A lysine sits on a helix of the target, among a proline and several leucines, offering a binder both a hydrocarbon stem to lean on and a positive tip to pair with. The target is 4a-hydroxytetrahydrobiopterin dehydratase from Aquificaceae, and the binder is a nanobody.

Target sequence: MSAEGKPKVYTPEELKSILSELPEWKLQDGYLTREIRLKNFTQVMMLLNAIAYLAEAYWHHPDVCLGFKHMVIKLKTHELDAITERDCILAKEIERLISLYQSRQ

Starting nanobody: QVQLAESGGGLVQPGGSLRLSCSASGGYFSIIIMGWYRQAPGKQRELVASILMFKRAVTNYADSVKGRFTISRDNVEKRVYLEMNNLKPEDTAVYYCNAFEIGAEYWGQGTQVTVSS

This is the structural model for those sequences.
């Protein structure tokens, strides 16, 4: 993050390196996107609330679409119309939540 | 599956210019980055230039080509171009088109660029 509070916009090589660590995410319609299948609606709601907490803590908010047993998470930095450091940090934290949550079973 | 096709290589004298072109086909997917790498005989493949294929066109260049080479894109047609000016014998190599999407990287067959008197 820059000293002025604006998120870093990555060079192509920096972005390639970071996104290689997020193999379950895809770029769709300009959004860094993650689709997740879950066991039941309780898991969907619990994951949503955990993501909401992270979004408030980092002050960076994804678009989230919900189904009965699935969730689609979409990230971008709207003011820059770009994928930035904020998107990637939050995506990594969300991926940690998904991994921890799925390992409970 | 994405397939990449390069064109524009050839033989040129030192100080000359060439323009390489690369097009992606086989289904338009979430290609994020396209670029050019080169490999001279006996050397490792190295980045020449790369460009972001969505939103703002952020570029990166190898130090050895800055000011001489320019990468550009046609994001609608998923094409990239490399304008090579003031070519030097050390630029002689096979130039490979490269495309990256999350989870996959694609390479062209390569095009020979030879800079010789």
């Amino acid at each position: 993050m820059s000293a002025e509070g604006k998120p870093k916009v990555y060079t192509p090589e920096e972005l390639k390196s970071i996104l290689s660590e997020l193999p379950e995410w895809k770029l769709q319609d300009g959004y860094l996107t993650r689709e997740i299948r879950l066991k039941n609606f309780t898991q969907v709601m619990m994951l949503l609330n955990a993501i909401a907490y992270l979004a408030e803590a980092y002050w960076h908010h994804p678009d989230v679409c919900l189904g009965f047993k699935h969730m689609v998470i979409k990230l971008k930095t709207h003011e820059l119309d770009a994928i930035t450091e904020r998107d990637c940090i939050l995506a990594k934290e969300i991926e940690r939540l998904i991994s921890l949550y799925q390992s409970r079973q | 599956q994405v397939q990449l096709a390069e064109s524009g290589g050839g033989l040129v004298q030192p100080g000359g210019s060439l323009r390489l072109s690369c097009s992606a086909s086989g289904g338009y997917f979430s290609i994020i980055i396209m670029g050019w790498y080169r490999q001279a005989p006996g050397k490792q493949r190295e980045l020449v230039a790369s460009i972001l294929m969505f939103k703002r066109a952020v570029t990166n260049y190898a130090d050895s080509v800055k000011g001489r080479f320019t990468i550009s894109r046609d994001n609608v047609e998923k094409r990239v171009y490399l304008e090579m000016n003031n070519l030097k014998p050390e630029d002689t190599a096979v130039y490979y088109c490269n495309a990256f999407e999350i989870g996959a990287e694609y390479w062209g067959q390569g095009t020979q660029v030879t800079v010789s008197s």

Numbering runs sequentially along each chain, without an antibody scheme. All structures and effects here are computed, and none has been confirmed by experiment.

That lysine is K16. At the start, the binder's I33 and F100 lie against it and E105 pairs with its charge. The binder's S50 and N60 hydrogen-bond to target E13, while its F54 rests on target L15, L27 and I83. Each candidate is made from the running best, initially this design.

The first candidate combines I33→V and R56→A, and no effect on affinity is expected. In CDR1, valine still reaches target P12 and K16 despite being a carbon shorter. The CDR2 arginine only grazes target V9, so alanine has little to lose. Binder N60 gives up its hydrogen bond to E13 but settles against P12, and I32 picks up L19. Neither swap is kept.

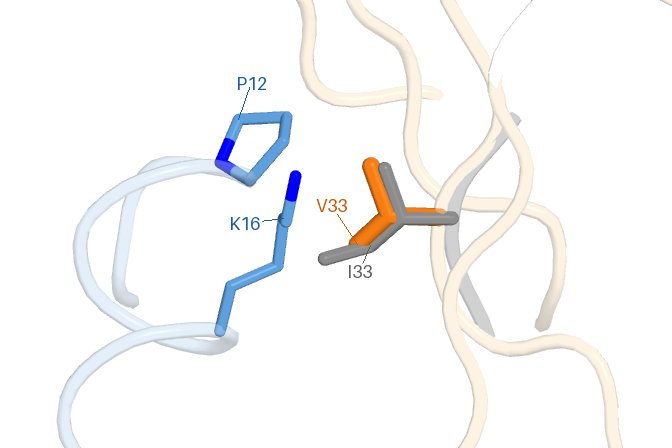
I33→V beside target P12 and K16, with the old side chain gray, the new one orange and target residues blue. Dashes in these pictures mark polar contacts in a single prediction; the text counts only contacts that most of the models share.

With V58→R and F100→M, the predicted grip on the target is far looser than before. The model cannot place this variant reliably, so only the old contacts are available. V58 in CDR2 skims target Y10, T11 and P12, where a long, charged arginine may fit poorly. Methionine also removes the flat CDR3 ring covering K16 and L19. Either swap could be responsible, and both are dropped.

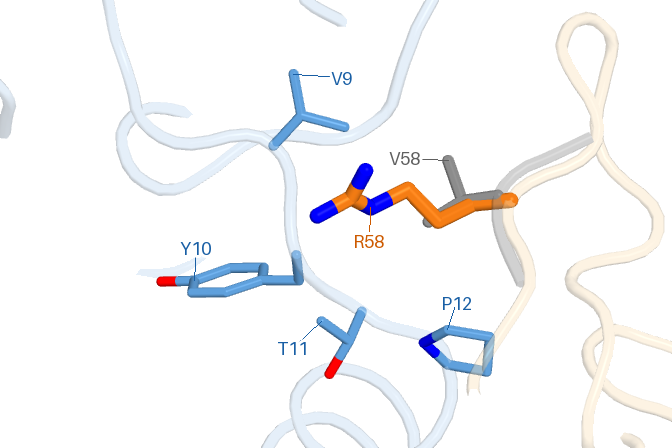
V58→R near target V9, Y10, T11 and P12, with the variant laid onto the earlier design's pose.

Set against the running best, the candidate with F54→Y and F100→W is predicted to be the superior binder. Both positions keep their partners: target L15, L27 and I83 for the tyrosine, and K16 and L19 for the tryptophan. The larger indole plausibly covers more of the lysine stem and its neighboring leucine, though the two swaps cannot be separated here. Both enter the running best.

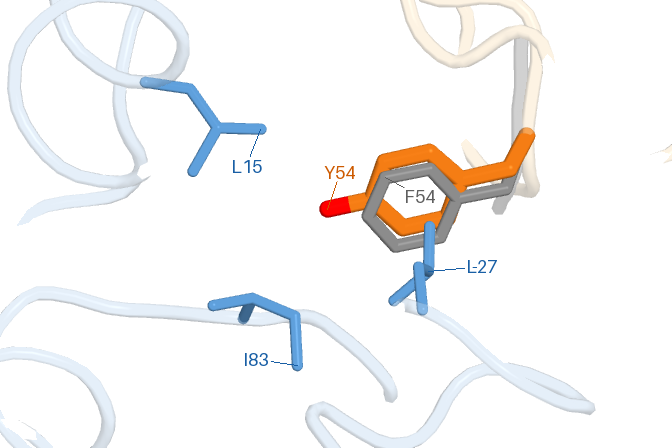
F54→Y among target L15, L27 and I83.

Three CDR2 swaps come next, S50→T, I51→L and L52→A, and their computed effect on binding is neutral. Threonine keeps a hydroxyl for target E13 and stays against P12, while position 51 hardly meets the target with either side chain. Alanine retains only a trace of L52's contact with P12. Elsewhere, binder I32 gains L15 and L19, Y54 trades L27 for A82, and I102 loses K26. These shifts may cancel, and the running best stands.

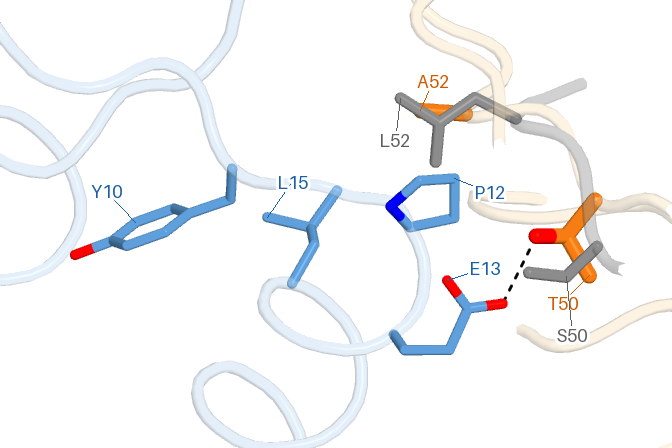
S50→T and L52→A near target Y10, P12, E13 and L15.

The candidate carrying L52→Q, K55→N and W100→H is expected to bind much less strongly than the running best. No dependable complex emerges. Glutamine puts a polar group where leucine lay on target P12, asparagine cannot reproduce K55's salt bridge with target D81, and histidine offers K16 and L19 a smaller, more polar ring. Any of these could matter, and none is kept.

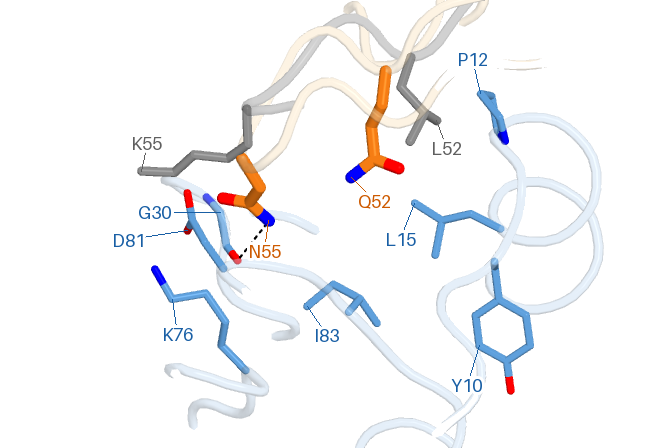
K55→N and L52→Q with target Y10, P12, L15, G30, K76, D81 and I83.

Checked in silico, K55→N with W100→Q looks like a large downgrade. Again the docking is uncertain, this time with L52 intact, so a big loss does not require changing that leucine. The pair removes both the positive charge facing target D81 and the aromatic cover over K16 and L19. Their shares of the damage remain unknown, and both are discarded.

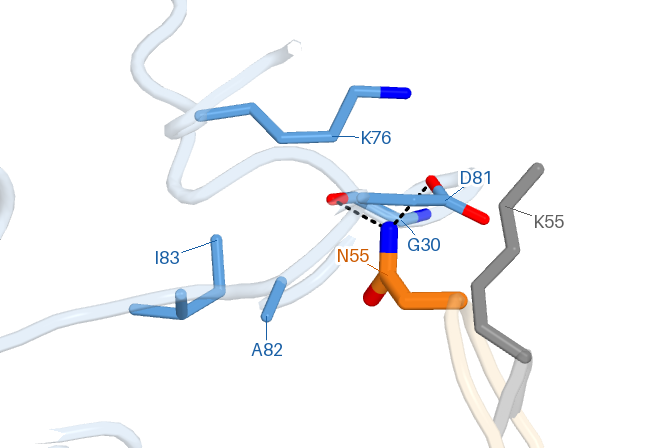
K55→N with target G30, K76, D81, A82 and I83.

For Y54→F, R56→Y and E105→D together, the expected effect on affinity is beneficial. The restored phenylalanine holds target L15, L27 and I83 and adds A82, so this nonpolar patch seems not to need a hydroxyl. Tyrosine 56 lies against target V9, where arginine had no lasting contact. In CDR3, the shorter aspartate preserves the salt bridge to K16. The added nonpolar contact is a reasonable explanation, although no swap is isolated, and all three are carried forward.

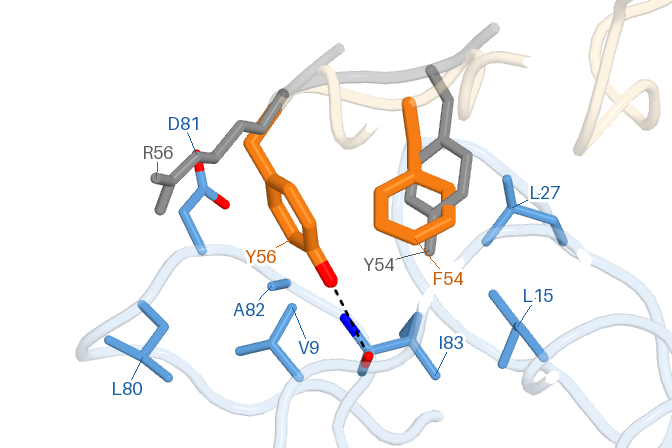
Y54→F and R56→Y with target V9, L15, L27, L80, D81, A82 and I83.

With L52→F alone, the modelled grip is looser than before. Leucine sits against target P12 and L15, and the ring keeps both while extending to Y10 and T11. However, binder S50 loses its contact with P12. My reading is that the rigid ring crowds this spot and disturbs its neighbor, so touching more of the target does not mean fitting it better. Leucine stays.

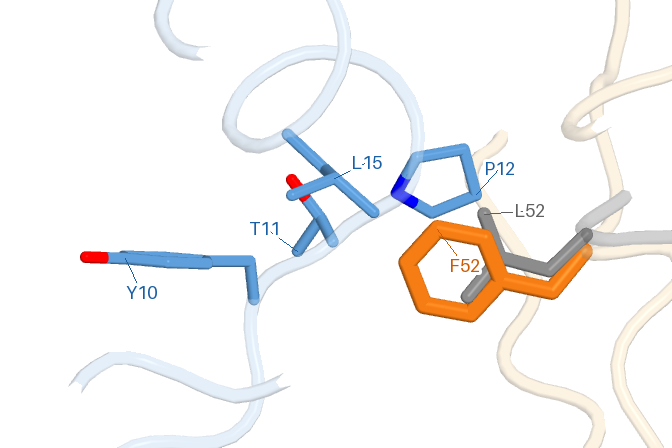
L52→F beside target Y10, T11, P12 and L15.

When S50→E, L52→F and Y56→N are set against the running best, predicted binding is far inferior. There is no trustworthy arrangement to inspect. L52→F alone cost less, which implicates the other swaps or their combination. Glutamate replaces a hydrogen-bond donor to target E13 with a like charge, and asparagine removes the ring resting on V9. All three are left behind.

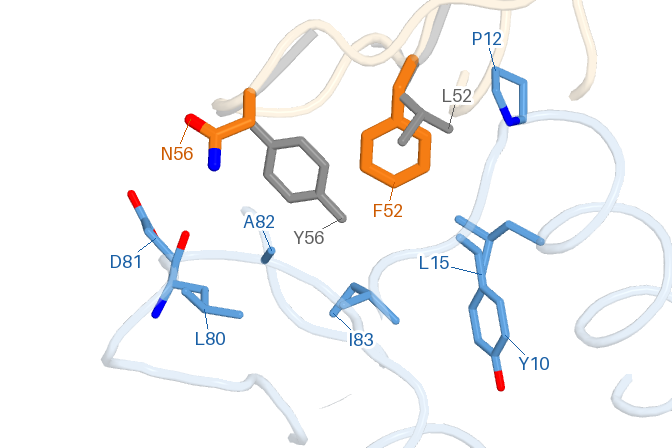
L52→F and Y56→N near target Y10, P12, L15 and L80 to I83, with the variant laid onto the earlier design's pose.

The pair Y56→G and W100→F is computed to be strongly unfavorable for binding. The model finds no convincing fit. Glycine strips away the side chain on target V9 and makes CDR2 more flexible, while phenylalanine shrinks the cover on K16 and L19. Yet the starting design docked with F100, and also tolerated alanine at 56. Backbone flexibility or the combined loss may be the trouble, and the running best is unchanged.

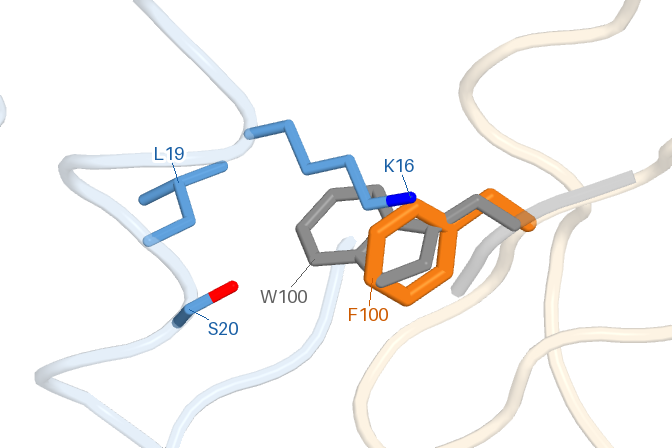
W100→F near target K16, L19 and S20, with the variant laid onto the earlier design's pose.

With S30→I, I31→G and L52→G, the variant is predicted to bind far less strongly than the running best. Its position on the target is unresolved. The two CDR1 residues only brush target L27, whereas L52 lies on P12 and L15. Alanine at 52 was tolerated in another combination, so lost bulk may not be the whole story, and two new glycines could unsettle the loops. None is retained.

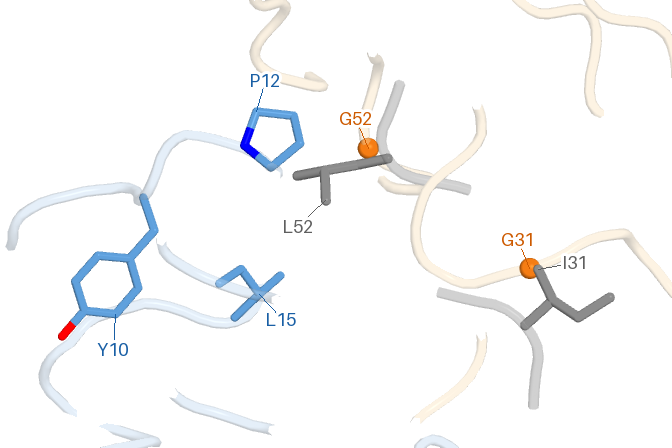
L52→G and I31→G with target Y10, P12 and L15.

In silico, the CDR1 pair S30→E and I32→V looks like an upgrade. Where serine scarcely reached target L27, glutamate lies along L27, Q28 and D29. It makes a backbone-to-backbone hydrogen bond with L27 and bonds to the backbone of target D29 and G30, despite the like charge on D29. Valine keeps isoleucine's contact with L27. Binder F29 now meets K26, and I102 gains a backbone hydrogen bond there while leaving P23. A closer fit along this strand and loop may explain the gain, and both swaps join the running best.

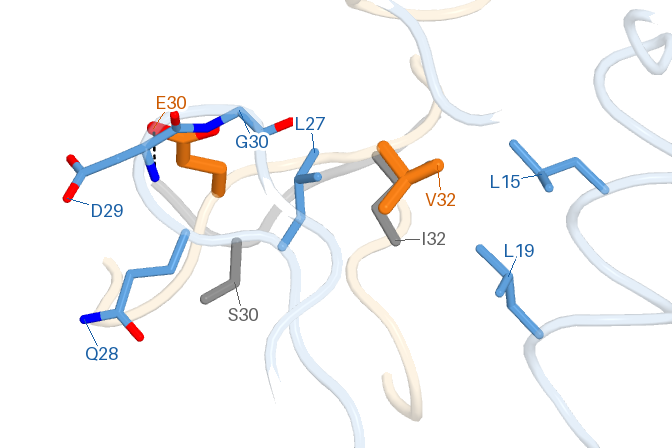
S30→E and I32→V with target L15, L19, L27, Q28, D29 and G30.

For T59→E, the predicted effect on affinity is detrimental. This CDR2 position is only marginally in touch with target P12, before and after, and the one visible loss is binder F54's contact with A82. The contacts do not really explain the result, though extra negative charge in the general vicinity of target E13 might contribute. Threonine stays.

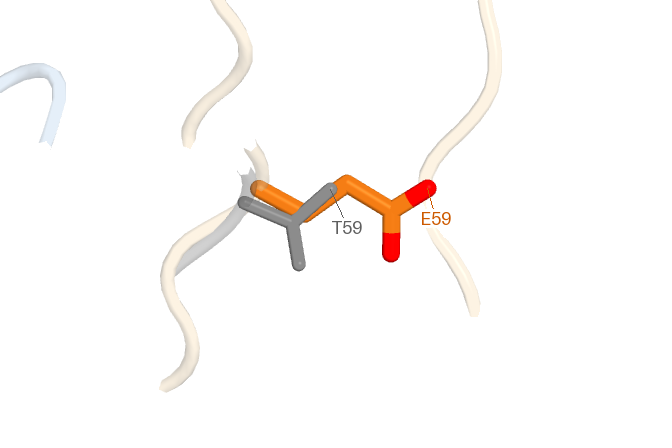
T59→E, with no target residue close enough to be drawn.

With F29→N in CDR1, the computed grip is no tighter or looser than before. The ring's contact with target K26 disappears, and asparagine merely skirts L27 and Q28. Binder V32 gains L15, while E30 lets go of Q28. The aromatic ring seems dispensable here, but the swap is not adopted.

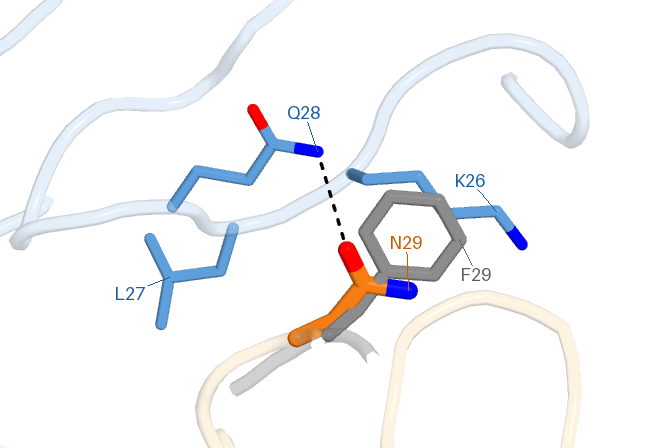
F29→N near target K26, L27 and Q28.

Against the same running best, F29→D is predicted to give superior binding. The binder's new aspartate gives up K26 and sits near the target's own D29, a like charge. Binder E30 loses its backbone bond to L27 and its contacts with L27 and Q28. V32 gains L15, but it did so with asparagine too, without a net benefit. The contacts therefore leave this improvement unexplained. The swap is carried forward.

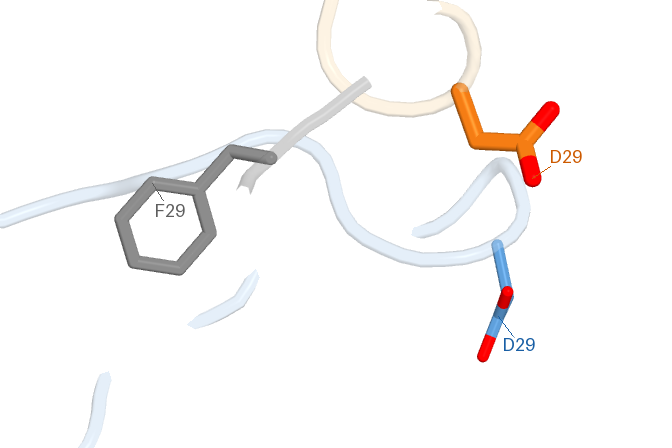
F29→D near target D29, with the old binder laid onto the new pose.

The combination of I33→L and K55→R is predicted to be neutral for binding. Leucine covers target P12 and K16 as isoleucine did. Arginine forms a salt bridge with target D81, which K55 by now touches without pairing. Binder V32 gains L19 and N60 loses P12. The regained ion pair brings no visible net advantage, and neither swap is kept.

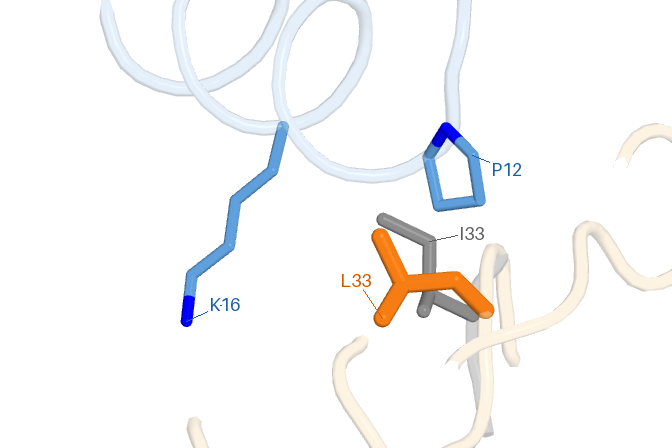
I33→L beside target P12 and K16.

The overall best design carries F29→D, S30→E, I32→V, R56→Y, F100→W and E105→D, and it is predicted to bind far better than the start, with a confidently modelled interface.

Final nanobody: QVQLAESGGGLVQPGGSLRLSCSASGGYDEIVIMGWYRQAPGKQRELVASILMFKYAVTNYADSVKGRFTISRDNVEKRVYLEMNNLKPEDTAVYYCNAWEIGADYWGQGTQVTVSS

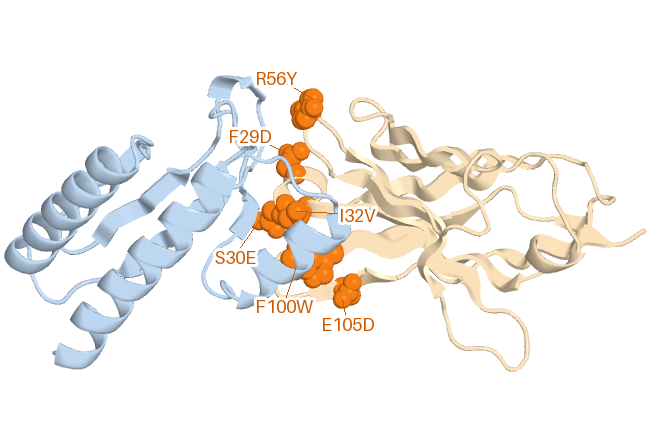
The whole final complex, with the target pale blue, the binder pale orange and side chains that differ from the start as orange spheres.

The predictions favor a binder that treats target K16 as both a surface and a charge. That means a large aromatic, preferably tryptophan, at binder position 100 over K16 and L19, an acid at 105 for the lysine's tip, and a branched aliphatic at 33. I102 extends the nonpolar cover to L19, W25 and K26.

In CDR2, they favor leucine at 52 on target P12 and L15, an aromatic at 54 on L15, L27, A82 and I83, tyrosine at 56 on V9 and L80, and valine at 58 on V9 and P12. Target E13 is served by a small hydroxyl at 50 and by framework N60, and lysine or arginine at 55 suits D81. In CDR1, valine at 32 meets L15 and L27, and acids at 29 and 30 are favored, though only the one at 29 was tested alone.

The clearest things to avoid are phenylalanine at 52 and glutamate at 59, each predicted to weaken binding by itself. Smaller or more polar residues at 100, asparagine at 55, glutamate at 50, arginine at 58 and new loop glycines all accompany large predicted losses, but only in combinations, so they are suspects whose individual costs remain unknown.